The surface covered by the binder took in the N-terminal loop of the target, the acidic strand and short helix that follow it, and neighbouring loops and strands. The target was diphthamide biosynthesis protein 3 from Basidiomycota, and the binder was an antibody Fv.

Target sequence: MVAYYDEVEIEDMVFDDVKGVYHYPCPCGDRFEISKAQLANYEDVATCPSCSLIIRVVYDPLDFEDEDTGSTTENESEAEDTNLKKD

Starting Fv: VH: QVQLQQSGPRLVRPSQTLSLTCAISGDSVTKKKAAWSWIRQSPSRGLEWLGRTKYSRVPFDDYAVSVKSRITVNPDTSRNQFTLQLNSVTPEDTALYYCARGGSGEAQSGFILIYWGQGTLVTVSS VL: QSALTQPASVSGSPGQSITISCTGTSSDIGSYDYVSWYQQHPDKAPKVLLYEVSKRASGVSSRFSGSKSGNTASLTISGLQAEDQADYHCSSYSSEEPLVFGGGTKLTVL

In silico complex, binder last:
Amino acid sequence: MVAYYDEVEIEDMVFDDVKGVYHYPCPCGDRFEISKAQLANYEDVATCPSCSLIIRVVYDPLDFEDEDTGSTTENESEAEDTNLKKD
Amino acid sequence: QVQLQQSGPRLVRPSQTLSLTCAISGDSVTKKKAAWSWIRQSPSRGLEWLGRTKYSRVPFDDYAVSVKSRITVNPDTSRNQFTLQLNSVTPEDTALYYCARGGSGEAQSGFILIYWGQGTLVTVSS
Amino acid sequence: QSALTQPASVSGSPGQSITISCTGTSSDIGSYDYVSWYQQHPDKAPKVLLYEVSKRASGVSSRFSGSKSGNTASLTISGLQAEDQADYHCSSYSSEEPLVFGGGTKLTVL
Repeated sequence: MVAYYDEVEIEDMVFDDVKGVYHYPCPCGDRFEISKAQLANYEDVATCPSCSLIIRVVYDPLDFEDEDTGSTTENESEAEDTNLKKD
Repeated sequence: QVQLQQSGPRLVRPSQTLSLTCAISGDSVTKKKAAWSWIRQSPSRGLEWLGRTKYSRVPFDDYAVSVKSRITVNPDTSRNQFTLQLNSVTPEDTALYYCARGGSGEAQSGFILIYWGQGTLVTVSS
Repeated sequence: QSALTQPASVSGSPGQSITISCTGTSSDIGSYDYVSWYQQHPDKAPKVLLYEVSKRASGVSSRFSGSKSGNTASLTISGLQAEDQADYHCSSYSSEEPLVFGGGTKLTVL
């Protein structure tokens, strides 16, 4: 069973416009991170880059439905897959 | 001023359930970012954190490994209090029990215990 | 057996400095800057002195300071006063247990 260090509402996290991520303090001295793109993909776990702790992020996915999921550049792959799957 | 007032029985027989109540004044059990905790103290083991509940859109409870199978901590919004239930007690559960308010915007975490109740000495004995 | 190890007792004279140690493992003090110290007078609830290793709680004298190195955290009380006679407890976040305490240290001011 996954043990969360904490569960936080997204309104209590701080958004970093430069990195495009939400932050929350980690007991190891670093910060938990989660991006808008991750939230748009229904990911609700923020991770710390320096340690193994995780937190659960409470948020409304609809607030992020229009976020850029550009990491899904599989559009060309999806287009090929879509053509193959439409048979 | 946040104040925590404890109540509950001082004597519980082995195998029964220990139930304690912590009434809150000067704050609300539904306060965002606040965590509501139970701690106990005995001469042999010192202070032991037992568990917490955090009121949010999705309830969040966290319990010490040593008691996880027997413990429940519940908020009671209608009476502005929170409770401890510890099942199947033995004489080793004899201790001074405290409620505390942990974690808030002041400390950024649920594990810094700022406000404490007055303590309730509970004896588990035949 | 407490998760964190503290000396059972420490003593000092008024005006002196004393240090109380709190030793854990890499699962707690070694990996997290999340040590707190509590003062407890007889028949009273604990009162937080320090949190996050070295940050003083509101209203706590600067005579109280904290540090850590490796798996050991330290509370130092300078300018020891009679009212400092109390029990002192350390705590830390633990990846194996959410919150662990030391066994406590009785400080006697002679």

All structures and binding effects were computed, so experiments might show something different. Numbering runs sequentially along each chain. Binder residues are marked heavy or light, and all others belong to the target.

The first mutant carried light Tyr34→Val + light Tyr93→Phe, and the predicted verdict was a large gain. The starting Fv could not be placed reliably on the target. In the mutant, light Val34 in CDR-L1 rested against Tyr5 and Pro27, while light Phe93 in CDR-L3 met Ala3, Tyr4, Tyr5 and Leu53. Less polar side chains plausibly suited this hydrophobic patch, and the pair became the current lead.

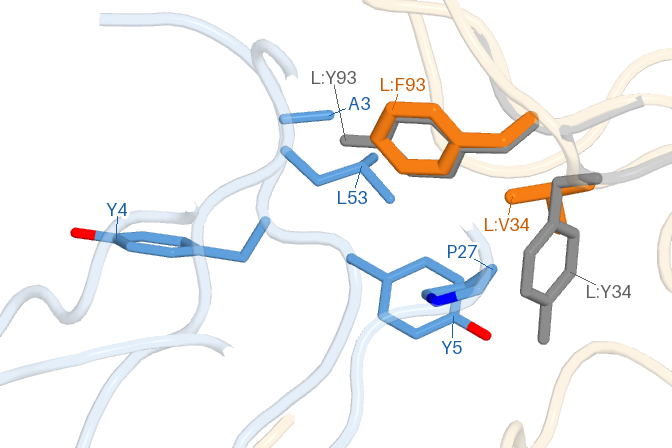
Light Tyr34→Val + light Tyr93→Phe near target Ala3, Tyr5, Pro27 and Leu53, with the old binder overlaid on the new pose (old side chains gray, new orange, target blue). The close-ups each come from a single predicted structure, whose polar contacts are dashed; the text counts only contacts that most of the models share.

The heavy Phe60→Ile mutant, modelled with the target, seemed a weaker binder. In CDR-H2, the ring had lain against Tyr4, Asp6 and Glu7, whereas isoleucine touched Glu7 and target Val58. Heavy Arg52 and heavy Arg57 lost hydrogen bonds to the target backbone, and heavy Asp62 came near Glu7, probably a repulsive pairing.

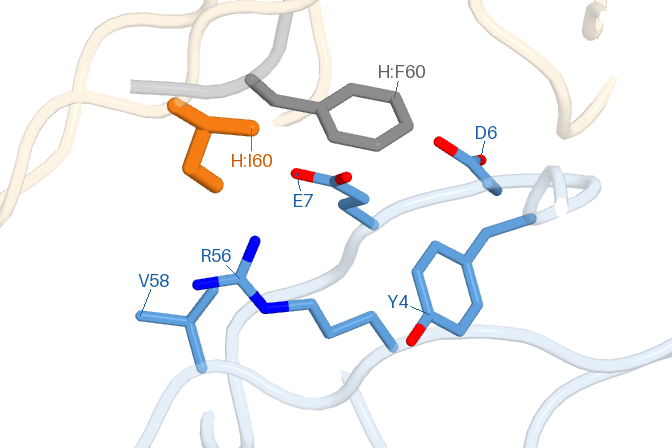
Heavy Phe60→Ile near target Tyr4, Asp6, Glu7 and Val58.

Predicted affinity after heavy Lys33→Arg + light Tyr32→Val turned out lower. Heavy Lys33 in CDR-H1 had leaned on Asp12, but arginine only grazed Tyr24. Light Tyr32 in CDR-L1 had covered Ser52 and Leu53, and the shorter valine reached only Leu53. Either loss could have mattered.

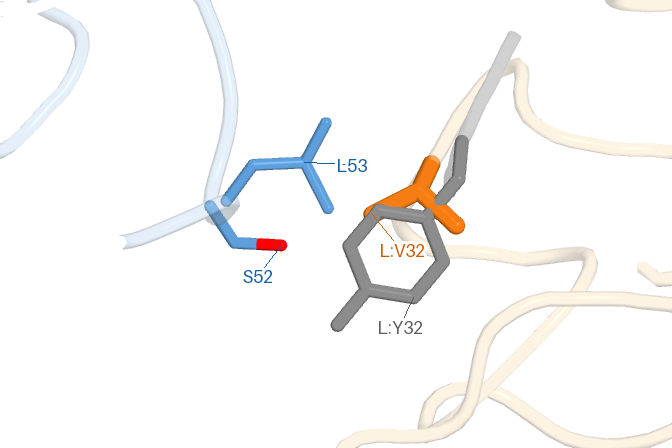
Light Tyr32→Val beside target Ser52 and Leu53.

By prediction, heavy Lys32→His + heavy Phe60→Asn made binding weaker. Histidine in CDR-H1 traded salt bridges with Glu9 and Asp12 for a hydrogen bond to Asp12, while asparagine kept only the ring's Glu7 contact. Hydrogen bonds to Tyr5 were lost elsewhere. Reduced positive charge and reduced packing were both plausible causes.

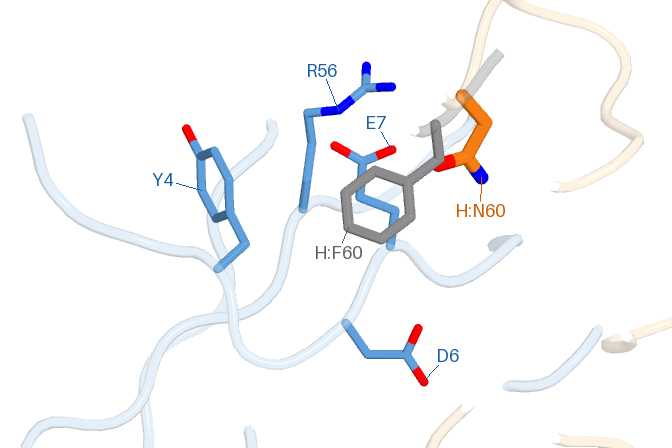
Heavy Phe60→Asn beside target Tyr4, Asp6 and Glu7.

For heavy Arg57→His, the computed verdict was a loss. This CDR-H2 arginine had formed a salt bridge with Glu11 and a hydrogen bond to the backbone of target Val58. Histidine, shorter and mostly uncharged, made neither and merely brushed Glu9 and target Val58.

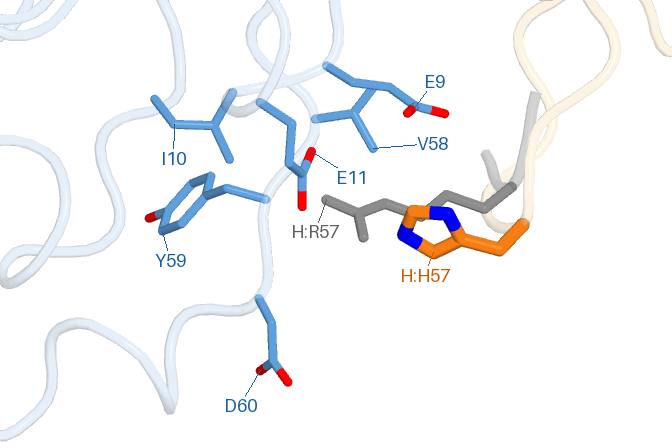
Heavy Arg57→His near target Glu9, Glu11 and Val58.

Modelled in the complex, the light Glu52→His mutant appeared to bind less well. Both residues touched Pro27 from CDR-L2. Histidine added a hydrogen bond to Tyr5, but heavy Arg52 lost its own to the Tyr5 backbone, possibly a poor exchange.

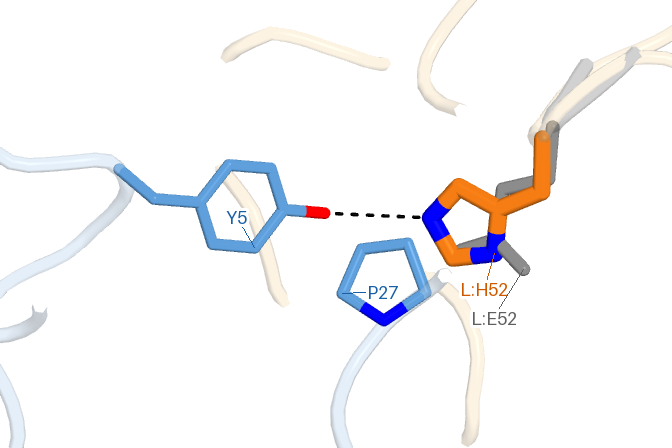
Light Glu52→His with target Tyr5 and Pro27.

Computed affinity following heavy Lys33→Arg + heavy Arg57→Pro came out lower. Heavy Arg33 added a salt bridge to the existing Asp12 contact, but proline gave up the Glu11 salt bridge and the hydrogen bond to target Val58. This was consistent with the histidine result at heavy position 57, although neither replacement was tested alone.

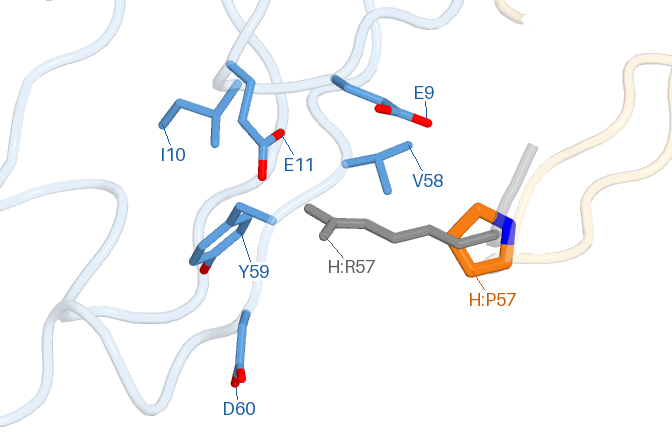
Heavy Arg57→Pro near target Glu9, Glu11 and Val58.

In the model, heavy Gln108→Asn + light Phe93→Leu made binding much weaker. The CDR-H3 amide stayed at the margin, skimming Tyr5 instead of Tyr24. Leucine kept Tyr5 and reached Pro27 but let go of Ala3, Tyr4 and Leu53. That looked the greater disruption, though this pair could not settle the cause.

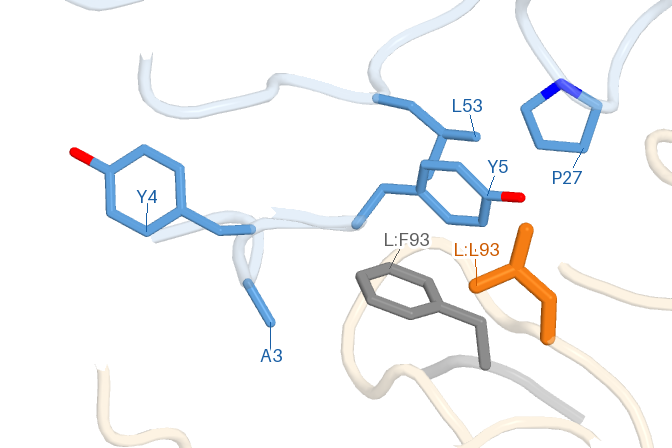
Light Phe93→Leu among target Ala3, Tyr4, Tyr5, Pro27 and Leu53.

Heavy Arg52→Trp + light Tyr32→Met was assessed, and the predicted verdict was a large loss. The arginine, in CDR-H2, had hydrogen-bonded to the Tyr5 backbone, and the tyrosine had covered Ser52 and Leu53. No dependable binding arrangement emerged, so there were no new contacts to interpret.

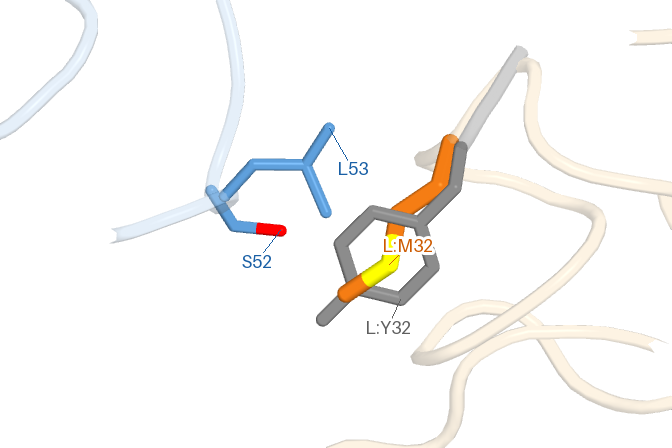
Light Tyr32→Met with target Ser52 and Leu53.

The light Phe93→Arg mutant, once modelled, seemed a far weaker binder and had no trustworthy placement. A charged, flexible side chain was probably hard to bury where the ring had met Ala3, Tyr4, Tyr5 and Leu53.

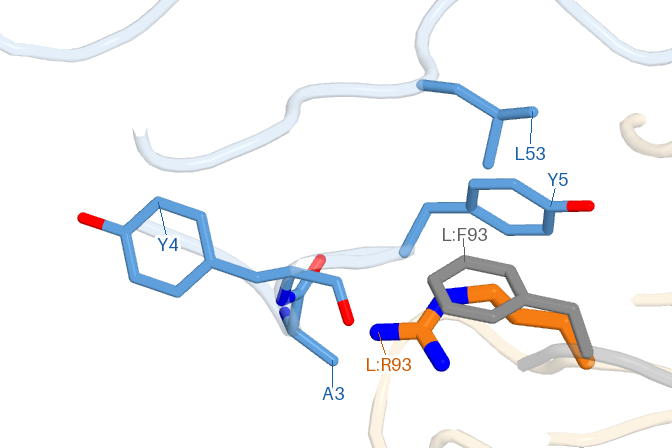
Light Phe93→Arg, overlaid on the earlier pose, near target Ala3, Tyr4, Tyr5 and Leu53.

Expected affinity after light Tyr32→Trp was much lower. The model could no longer position the Fv with confidence. The larger indole may not have fitted where tyrosine had rested on Ser52 and Leu53.

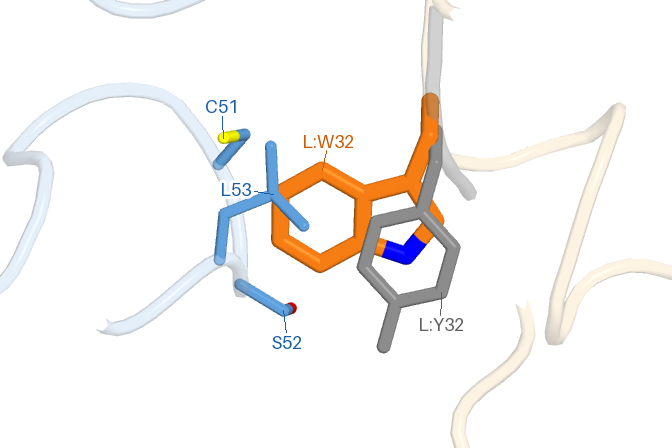
Light Tyr32→Trp, overlaid on the earlier pose, near target Cys51, Ser52 and Leu53.

As predicted by the model, heavy Phe111→Ile made binding stronger. Both side chains pressed on Tyr5 from CDR-H3, while nearby heavy Ser109 gained contact with Asp6 and lost its hydrogen bond to Tyr5. The contacts did not clearly explain the gain, though a smaller residue may have let the loop settle. This mutant became the current lead.

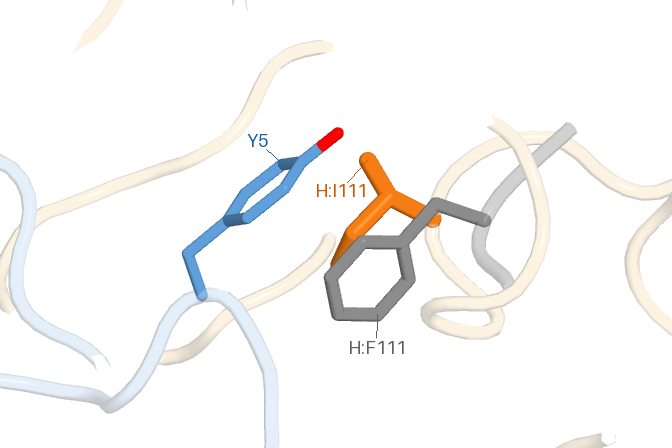
Heavy Phe111→Ile beside target Tyr5.

For heavy Glu106→Leu + heavy Ser109→Phe, both in CDR-H3, the computed verdict was a large loss. Leucine sat against Pro25, which glutamate had scarcely reached. Phenylalanine touched Asp6 and Glu7 where serine had touched Tyr5 and Asp6, and heavy Pro59 lost a backbone hydrogen bond to Arg56. A nonpolar ring against acidic residues may have been costly, but the two effects were not separated.

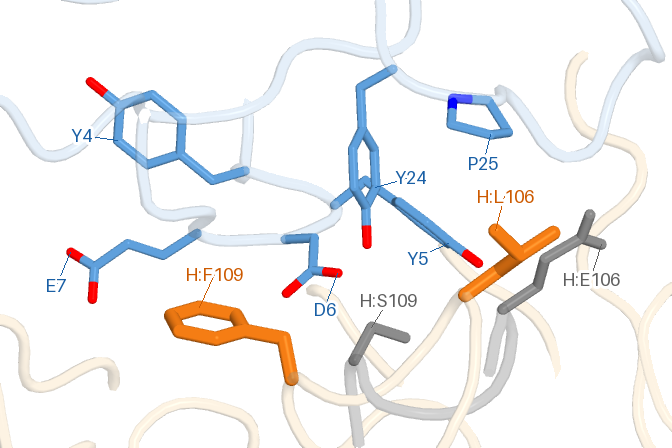
Heavy Glu106→Leu + heavy Ser109→Phe near target Tyr5, Asp6, Glu7 and Pro25.

The light Phe93→Leu single mutant, modelled with the target, appeared a far weaker binder. Leucine left Tyr5 and hardly reached Ala3, Tyr4 or Leu53, and light Val34 came away from Pro27. Hydrophobicity alone was apparently not enough without the breadth of a ring.

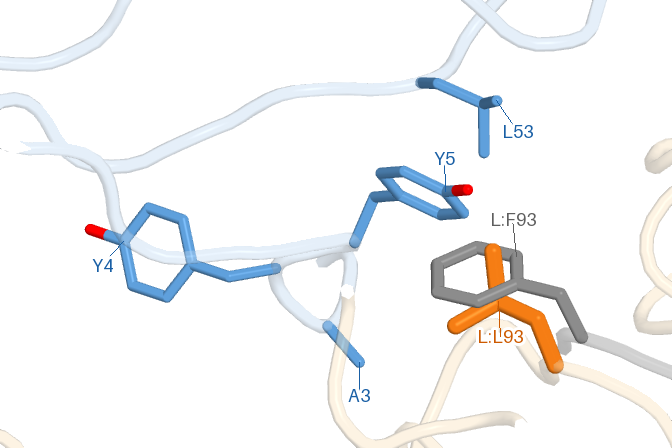
Light Phe93→Leu among target Ala3, Tyr4, Tyr5 and Leu53.

Predicted affinity following light Glu52→Leu turned out higher. Leucine kept the Pro27 contact, and a nonpolar side chain probably suited that ring better than glutamate or histidine had. Heavy Ser109 and the backbone of heavy Glu106 gained hydrogen bonds to Tyr5, although heavy Lys32 lost its Glu9 salt bridge and heavy Pro59 its bond to Arg56. The replacement joined the current lead.

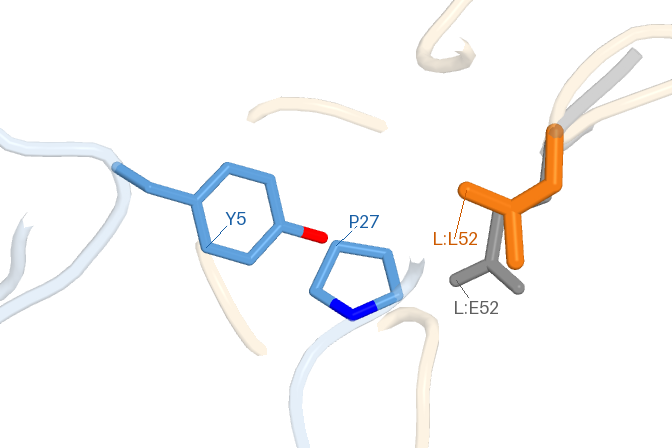
Light Glu52→Leu with target Tyr5 and Pro27.

By prediction, heavy Ser109→Trp weakened binding. Serine had hydrogen-bonded to Tyr5 and nestled against it and Asp6, whereas tryptophan only grazed Tyr5. Hydrogen bonds from heavy Glu106 to Tyr5 and heavy Gln108 to Tyr24 also disappeared, suggesting that the bulk displaced the loop.

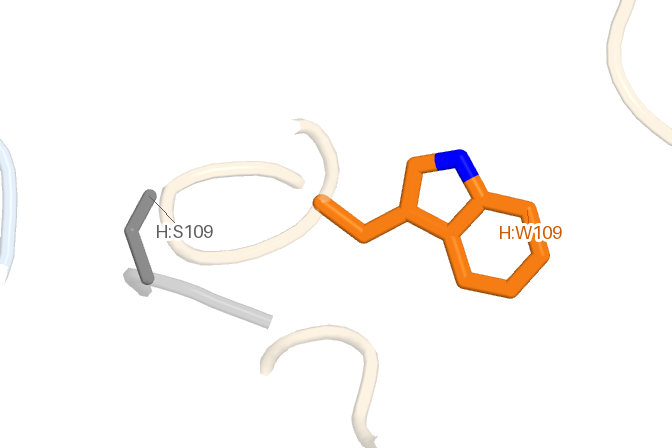
Heavy Ser109→Trp, with the old binder overlaid on the new pose.

Heavy Ser109→Pro was assessed, and the predicted verdict was a loss. Proline still touched Tyr5 but offered it no hydrogen bond and missed Asp6. The same neighbouring CDR-H3 bonds broke, perhaps because proline constrained the backbone, and extra packing by heavy Phe60 apparently did not compensate.

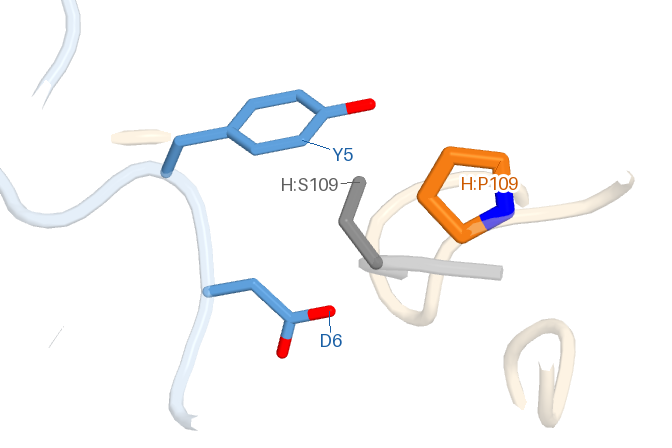
Heavy Ser109→Pro beside target Tyr5 and Asp6.

The light Phe93→Tyr mutant, modelled in the complex, seemed a weaker binder. Tyrosine added a hydrogen bond to the Ala3 backbone but lost contact with Tyr4, so the hydroxyl may have shifted the ring. This reversion suggested that phenylalanine had contributed to the first mutant's gain.

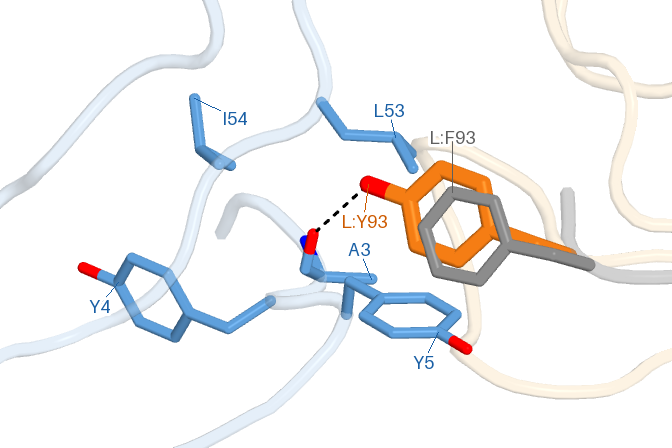
Light Phe93→Tyr among target Ala3, Tyr4, Tyr5 and Leu53.

The best design of the series carried light Tyr34→Val + light Glu52→Leu + light Tyr93→Phe + heavy Phe111→Ile and was predicted to bind far better than the start.

Final Fv: VH: QVQLQQSGPRLVRPSQTLSLTCAISGDSVTKKKAAWSWIRQSPSRGLEWLGRTKYSRVPFDDYAVSVKSRITVNPDTSRNQFTLQLNSVTPEDTALYYCARGGSGEAQSGIILIYWGQGTLVTVSS VL: QSALTQPASVSGSPGQSITISCTGTSSDIGSYDVVSWYQQHPDKAPKVLLYLVSKRASGVSSRFSGSKSGNTASLTISGLQAEDQADYHCSSFSSEEPLVFGGGTKLTVL

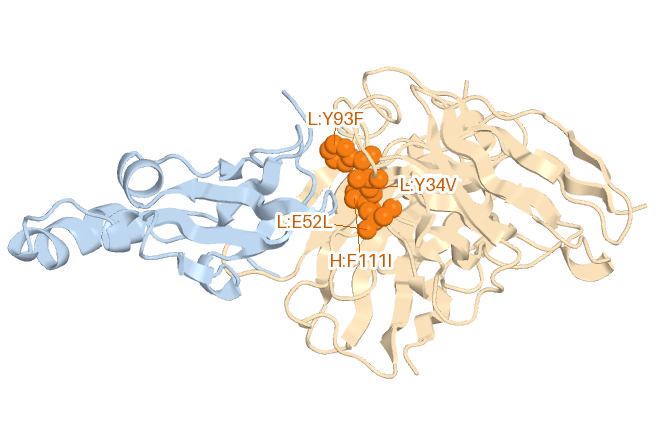
The whole final complex, with the target pale blue, the binder pale orange and side chains that differ from the start as orange spheres.

Overall, the predictions favored nonpolar packing around Tyr5, Pro27 and Leu53: phenylalanine at light 93, leucine at light 52, isoleucine at heavy 111 and valine at light 34, the last never tested alone. They preferred a small hydrogen-bonding serine at heavy 109, tyrosine at light 32 and phenylalanine at heavy 60. Along the acidic stretch they favored heavy Arg57 facing Glu11. Heavy Lys32 near Asp12 and heavy Arg52 on the Tyr5 backbone also seemed worth keeping, though only paired replacements tested them. They argued against a charge, a hydroxyl or loss of the ring at light 93, tryptophan at light 32, bulk or proline at heavy 109, and removing positive charge opposite the target's acidic residues.